The target is an HTH luxR-type domain-containing protein.

Target sequence: MTARPENCVDLSAVGDDDRKILNLLYAGFSDASIARRLGVGHRTVQRRVQRLMEQLRANGRVALGARAQELGLLRAMRPPYETGGHPLERTPSRNP

Starting binder sequence: HIFMRLVMMYLENAIYIMEQFMKKAKGASKEKKRKAMKEFMEDMENNYNMFMQDMRGAEEFLAAQ

Predicted structure:
């Protein structure tokens, strides 16, 4: 058992639909665009985003996107190359 | 540039909310027009509150970098 950092955020409460919203939000889509893509109302998207802000303790969607990235909640829509810090920054990675 | 992106995003939201109101009110009874107006006012208020929250949050996020 490895000691985990404090996980005050309940990640199990973040469902697949919420992760879709986070990915689209991180990609820069507007609430209207997210609503259209998910087949839900604009008000529903805004409510879900506000709820996610509370769950992830983020103030505003910019912080929410960064928080979601830090917590590993974003699906790899385009995975960053973890070794891709490229010429100056290389971290040896045991796993990808 | 991040703040400009937020402004443009929330302008798009506001236009969408206005379009939804106009669609609901077109040809509608007096009662349905009043209900659509109330929903429009609520949606615009929420959109403004979210905009202000996002602007403050972006400011705080950048300051913490």
């Amino acid at each position: 058992m490895t000691a985990r950092p404090e996980n005050c955020v309940d990640l199990s409460a973040v469902g697949d639909d919420d992760r879709k919203i986070l990915n689209l939000l991180y990609a820069g889509f507007s609430d209207a665009s997210i609503a259209r893509r998910l087949g839900v109302g604009h008000r529903t998207v805004q409510r879900r985003v506000q709820r996610l802000m509370e769950q992830l303790r983020a103030n505003g969607r910019v912080a929410l996107g960064a928080r979601a990235q830090e917590l590993g909640l974003l699906r790899a829509m385009r995975p960053p190359y973890e070794t891709g810090g490229h010429p100056l920054e290389r971290t040896p990675s045991r796993n990808p | 540039h991040i703040f400009m992106r937020l402004v443009m995003m929330y302008l798009e939201n506001a236009i969408y909310i206005m379009e939804q109101f106009m669609k609901k009110a077109k040809g509608a009874s007096k009662e349905k027009k009043r209900k659509a107006m109330k929903e429009f006012m609520e949606d615009m208020e929420n959109n403004y509150n979210m905009f202000m929250q996002d602007m403050r949050g972006a400011e705080e996020f950048l300051a913490a970098q």

All structures and binding outcomes here are computed predictions, and none has been tested by experiment.

Should we expect L6->P to boost the binder's predicted binding? No, expect a decline from the starting design, our first parent. L6, in the binder's first helix, packs against target R61, whereas proline makes no steady contact. Binder Y10 also loses its hydrogen bond to that arginine, and N47 loses one to target Q46. Proline lacks the backbone NH that a helix relies on, so it may disturb the helix as well as removing a contact.

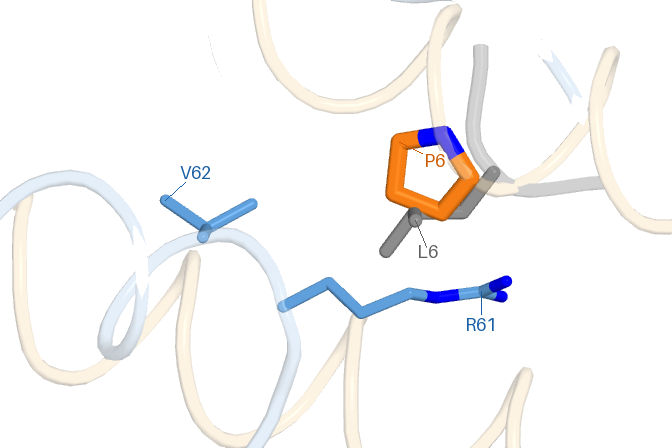
L6->P near target R61 and V62, with the old side chain in gray, the new one in orange and target residues in blue. Only one of the repeated predictions is pictured each time, with dashes for its possible hydrogen bonds; only those that persist from model to model count as bonds in the text.

If Y16->F and D54->Q were the only differences from the parent, would predicted binding stay the same? No, it would fall sharply, and the variant cannot be placed reliably on the target. Y16, in the first helix, rests against target A32 and H42. D54, in the second, forms a salt bridge with target R61 and a hydrogen bond to its backbone. Phenylalanine keeps the ring, but glutamine gives up the charge, making position 54 the likelier cause, though the pair does not prove it.

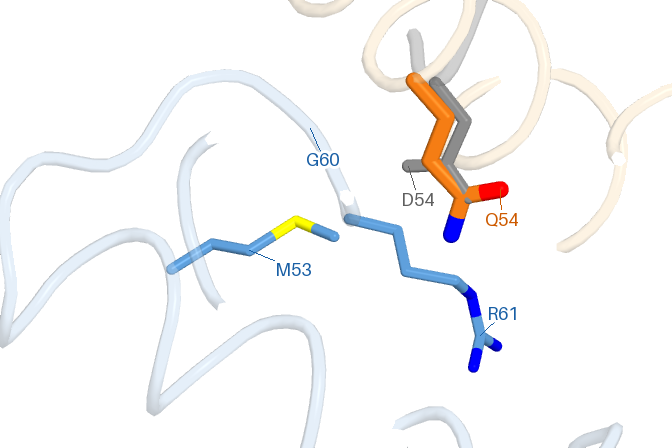
D54->Q beside target M53, G60 and R61.

Suppose Q53->W and G57->R are introduced into the second helix. What happens to binding? It probably weakens greatly, with no dependable model of the complex. In the parent, binder Q53 hydrogen-bonds to target Q50, and G57 only grazes target N59. Two large side chains a turn apart may crowd this surface, but either mutation could be responsible.

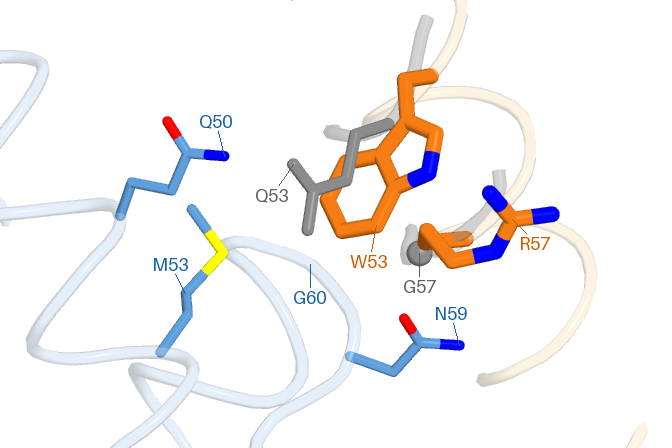
Q53->W and G57->R with target Q50, M53, N59 and G60.

Is A58->V likely to strengthen binding? No, expect a steep decline, again without a trustworthy binding arrangement. A58, in the second helix, packs against target V62. Valine is also nonpolar, but it branches right next to the backbone and suits a helix less well. The helix may lie too close to the target here to accommodate that branch.

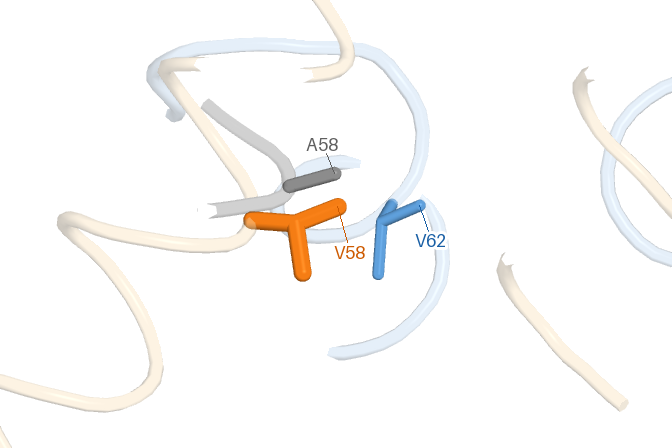
A58->V next to target V62.

With I2->V as the only difference, would binding match the parent's? Yes, it is predicted to stay about the same. I2, at the start of the first helix, just brushes target V62, and valine packs against it. This exchange of similar nonpolar residues at the edge of the interface seems to matter little, and the parent keeps I2.

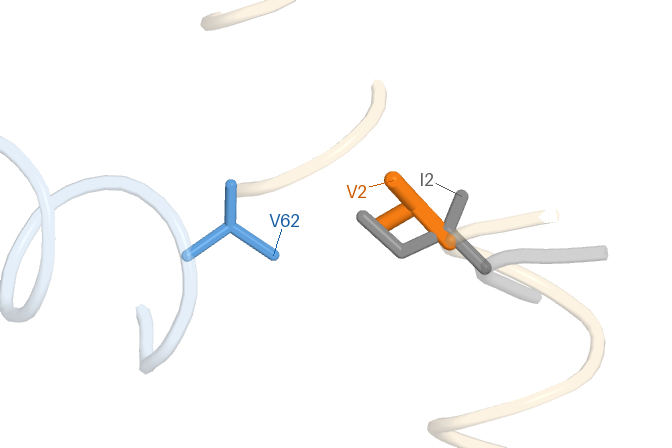
I2->V near target V62.

Suppose the binder carries Q53->E. How does binding respond? Probably with little change at all. The hydrogen bond to target Q50 disappears, and glutamate only skims target M53, N59 and G60. Elsewhere, binder Y10 gains packing against target R61, while N13 loses its packing against target H42. The bond to Q50 appears dispensable, but the mutation offers no clear gain and is not kept.

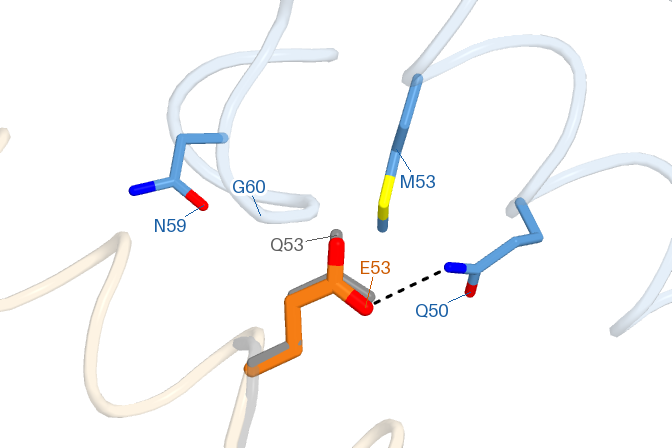
Q53->E among target Q50, M53, N59 and G60.

Should we expect a boost from E12->H together with D54->Y? No, expect a large decline, with no convincing placement of the binder. E12, in the first helix, packs against and hydrogen-bonds to target S30, while D54 pairs with target R61. Both acids give way to rings. Tyrosine cannot make the salt bridge and may be too bulky beside the target's G60 loop, although histidine could also contribute.

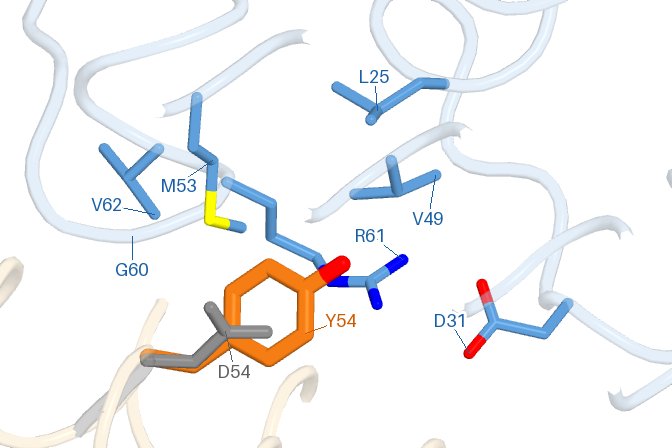
D54->Y, laid onto the parent's pose, with target residues including M53, G60, R61 and V62.

If F61->Y were the sole mutation, would predicted binding hold steady? Yes, it would be about the same. Binder F61, near the end of the second helix, covers a nonpolar patch formed by target V62, A63 and A66. Tyrosine covers the same residues, suggesting that the ring does the work and the hydroxyl is merely tolerated. The parent retains phenylalanine.

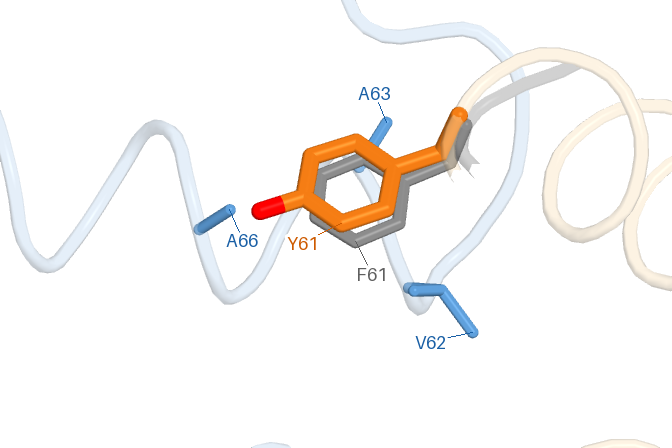
F61->Y against target V62, A63 and A66.

What happens to binding if A58->M is introduced? It probably weakens. Methionine still packs against target V62, but binder N13 and I17 lose their packing against target H42, and N47 loses its hydrogen bond to target Q46. These distant losses suggest that extra bulk shifts the whole binder. Methionine's flexibility may explain why it does less harm than valine.

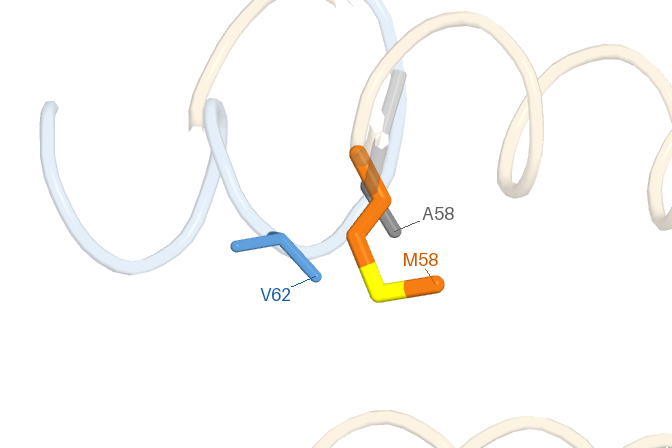
A58->M beside target V62.

Can we expect F61->V to improve binding? No, a decline is likely. Valine reaches target V62 and A63 but no longer A66, and binder Y16 loses its packing against target A32. Taken with the tyrosine variant, this suggests that the patch needs a side chain broad enough to span it.

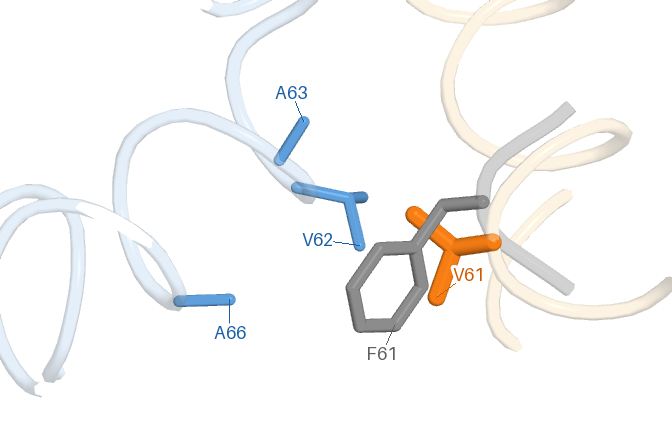
F61->V facing target V62, A63 and A66.

If only A58->E set a variant apart from the parent, would predicted binding be unchanged? No, it would decrease. Glutamate packs against target V62, but binder F61 loses its own contact there, and the hydrogen bonds from binder Y10 to target R61 and from N46 to target Q46 disappear. A charge is a poor match for valine, yet nonpolar replacements also fare worse than alanine, so size looks like the shared problem.

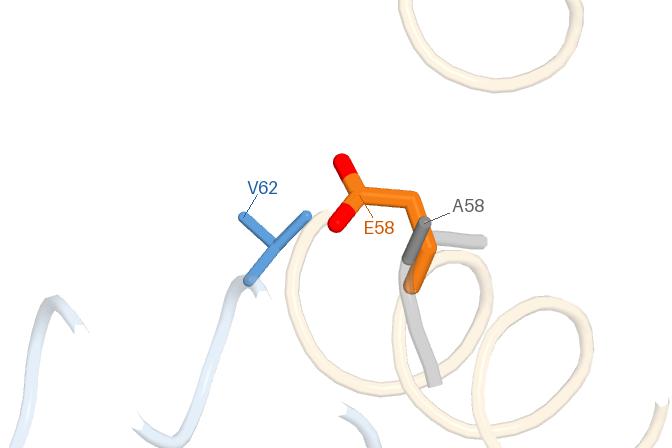
A58->E next to target V62.

Suppose Y10->F and E12->I enter the first helix together. What becomes of binding? It probably weakens. Without its hydroxyl, F10 has no steady target contact, and I12 packs against target S30 but cannot hydrogen-bond to it. Binder N13 also loses its hydrogen bond to target D31, and L6 trades target R61 for V62. Losing polar contacts plausibly explains the decline, but the two mutations cannot be judged separately.

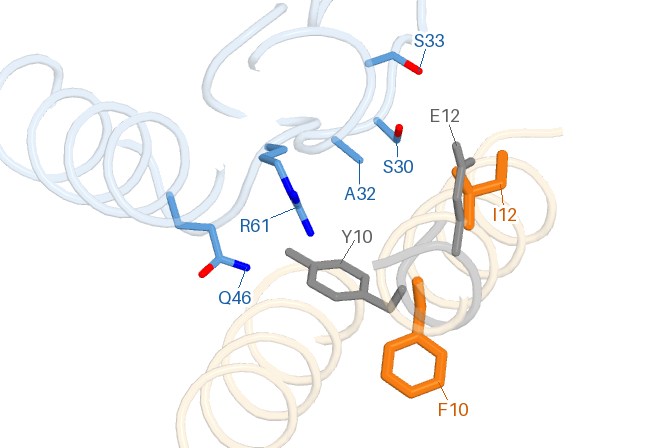
Y10->F and E12->I with target S30, A32, S33, Q46 and R61.

Should E39->L with D54->E be expected to raise binding? No, expect a decline. Position 39, in the second helix, hardly meets target R43 with either side chain. E54 preserves the salt bridge and backbone hydrogen bond to target R61, but binder Y10 and N13 lose their hydrogen bonds to target R61 and D31. The longer acid may displace the first helix, though removing a negative charge near R43 could also matter.

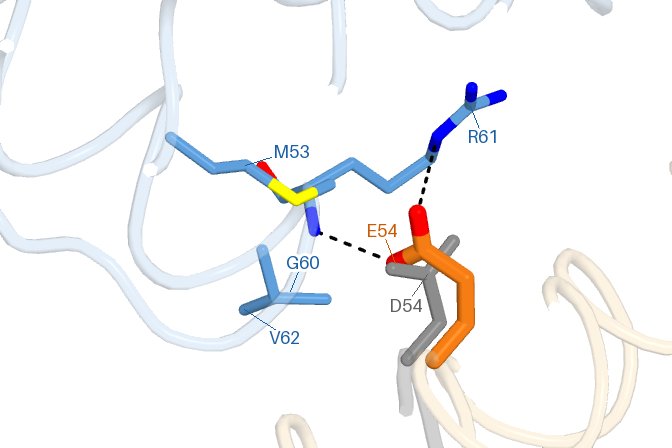
D54->E with target M53, G60, R61 and V62.

If M4->E and M9->L were the only differences, would predicted binding remain the same? No, it would increase, and this variant becomes the parent. Both sit in the first helix, where position 4 has no steady target contact before or after. M9 packs against target S30 and R61, while L9 touches only S30. Binder Y10 gains packing against R61, and N13 loses it against target H42. Leucine may fit more neatly, or glutamate may suit an exposed position, but the contacts do not single out either.

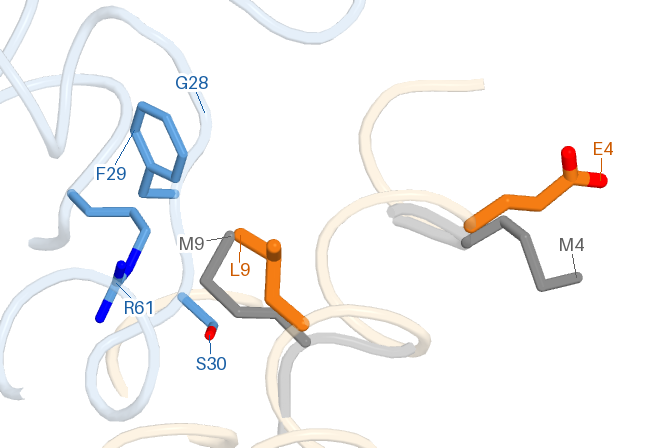
M4->E and M9->L with target G28, F29, S30 and R61.

Suppose E12->S and D54->Q are introduced into this new parent. What happens to binding? It probably weakens severely, leaving no reliable model of the complex. E12 now hydrogen-bonds to both target S30 and S33, which serine may be too short to reach, and glutamine removes the salt bridge to target R61. Every variant with an uncharged residue at position 54 fares this poorly, which points toward the charge, although each carries a second mutation.

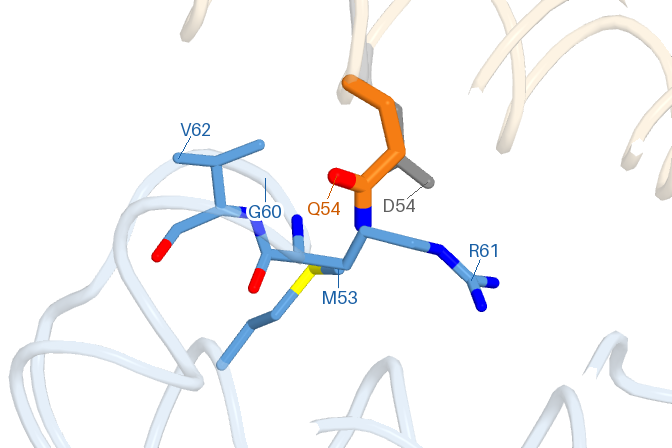
D54->Q, laid onto the parent's pose, near target M53, G60, R61 and V62.

Should we expect N46->T to boost binding? Yes, a boost is likely, and the mutation is carried forward. Binder N46, in the second helix, hydrogen-bonds to target Q46, whereas threonine makes only a glancing contact with it. The contacts do not explain the gain, but they suggest that this hydrogen bond is not needed.

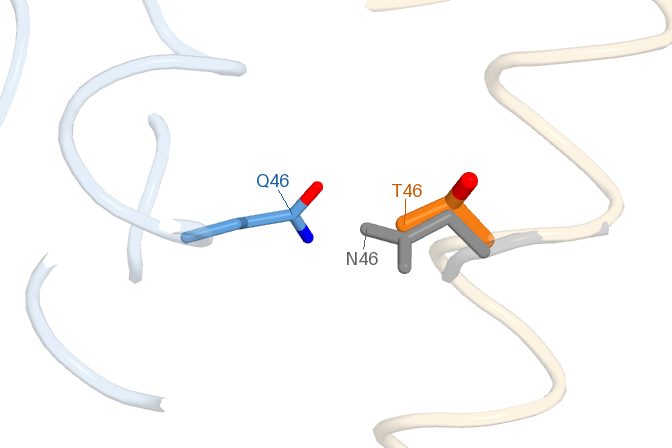
N46->T opposite target Q46.

If N13->D were the only difference from that parent, would predicted binding stay put? No, it would increase, and the mutation is kept. N13, in the first helix, hydrogen-bonds to the side chain of target D31 and to the backbone of D31 and A32. Aspartate retains the backbone bonds but loses the side-chain bond and brings two negative charges close together. Target D31 and A32 begin a helix, where free backbone NH groups welcome an acid, and this may outweigh the repulsion. Meanwhile, binder L6 gains packing against target V62, Q53 hydrogen-bonds to target N59, and Y10 lets go of target R61.

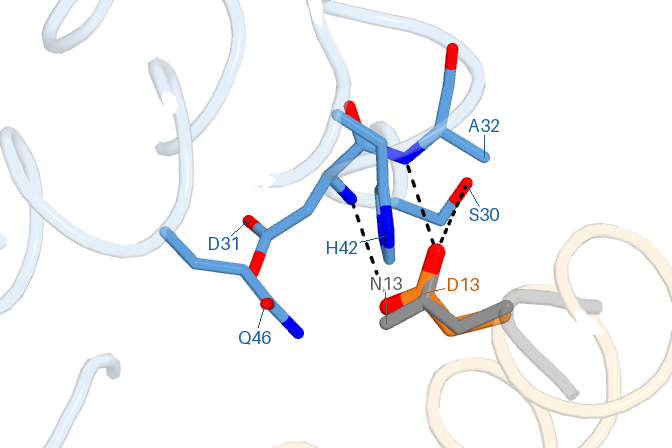
N13->D with target S30, D31, A32, H42 and Q46.

The best design overall combines M4->E, M9->L, N13->D and N46->T. It is predicted to bind far better than the starting design, and its interface is modelled with confidence.

Final binder sequence: HIFERLVMLYLEDAIYIMEQFMKKAKGASKEKKRKAMKEFMEDMETNYNMFMQDMRGAEEFLAAQ

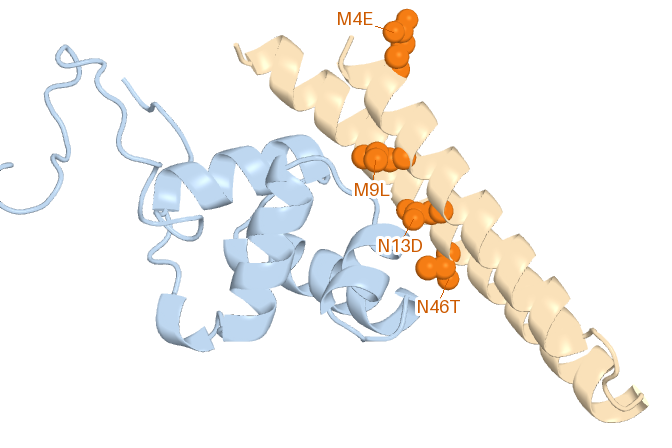
The final complex, with the target in pale blue, the binder in pale orange and the side chains that differ from the start as orange spheres.

For this target, the predictions favor acids at a few well-placed positions. Binder D54 engages both the side chain and backbone of target R61, and no variant that replaces it matches its parent. D13 meets the backbone of target D31 and A32, and E12 hydrogen-bonds to target S30 and S33. Binder E42 and D43 form salt bridges with target R43 in the final model, though neither is tested by mutation.

The predictions also favor nonpolar packing matched to the space available. Around target V62, that means alanine at binder position 58, an aromatic ring at 61 and leucine at 6, with isoleucine or valine at 2. Binder L9 rests on target S30, Y16 and I17 on target H42, and M50 on target Q46, V49 and Q50. Threonine is preferred to asparagine at binder position 46, and glutamine and glutamate serve about equally at 53.

The modelled outcomes argue against proline at binder position 6, anything larger than alanine at 58 and a small side chain at 61. Less directly, since the evidence comes from paired mutations, they discourage removing the acids at 12 and 54 or adding bulk at both 53 and 57.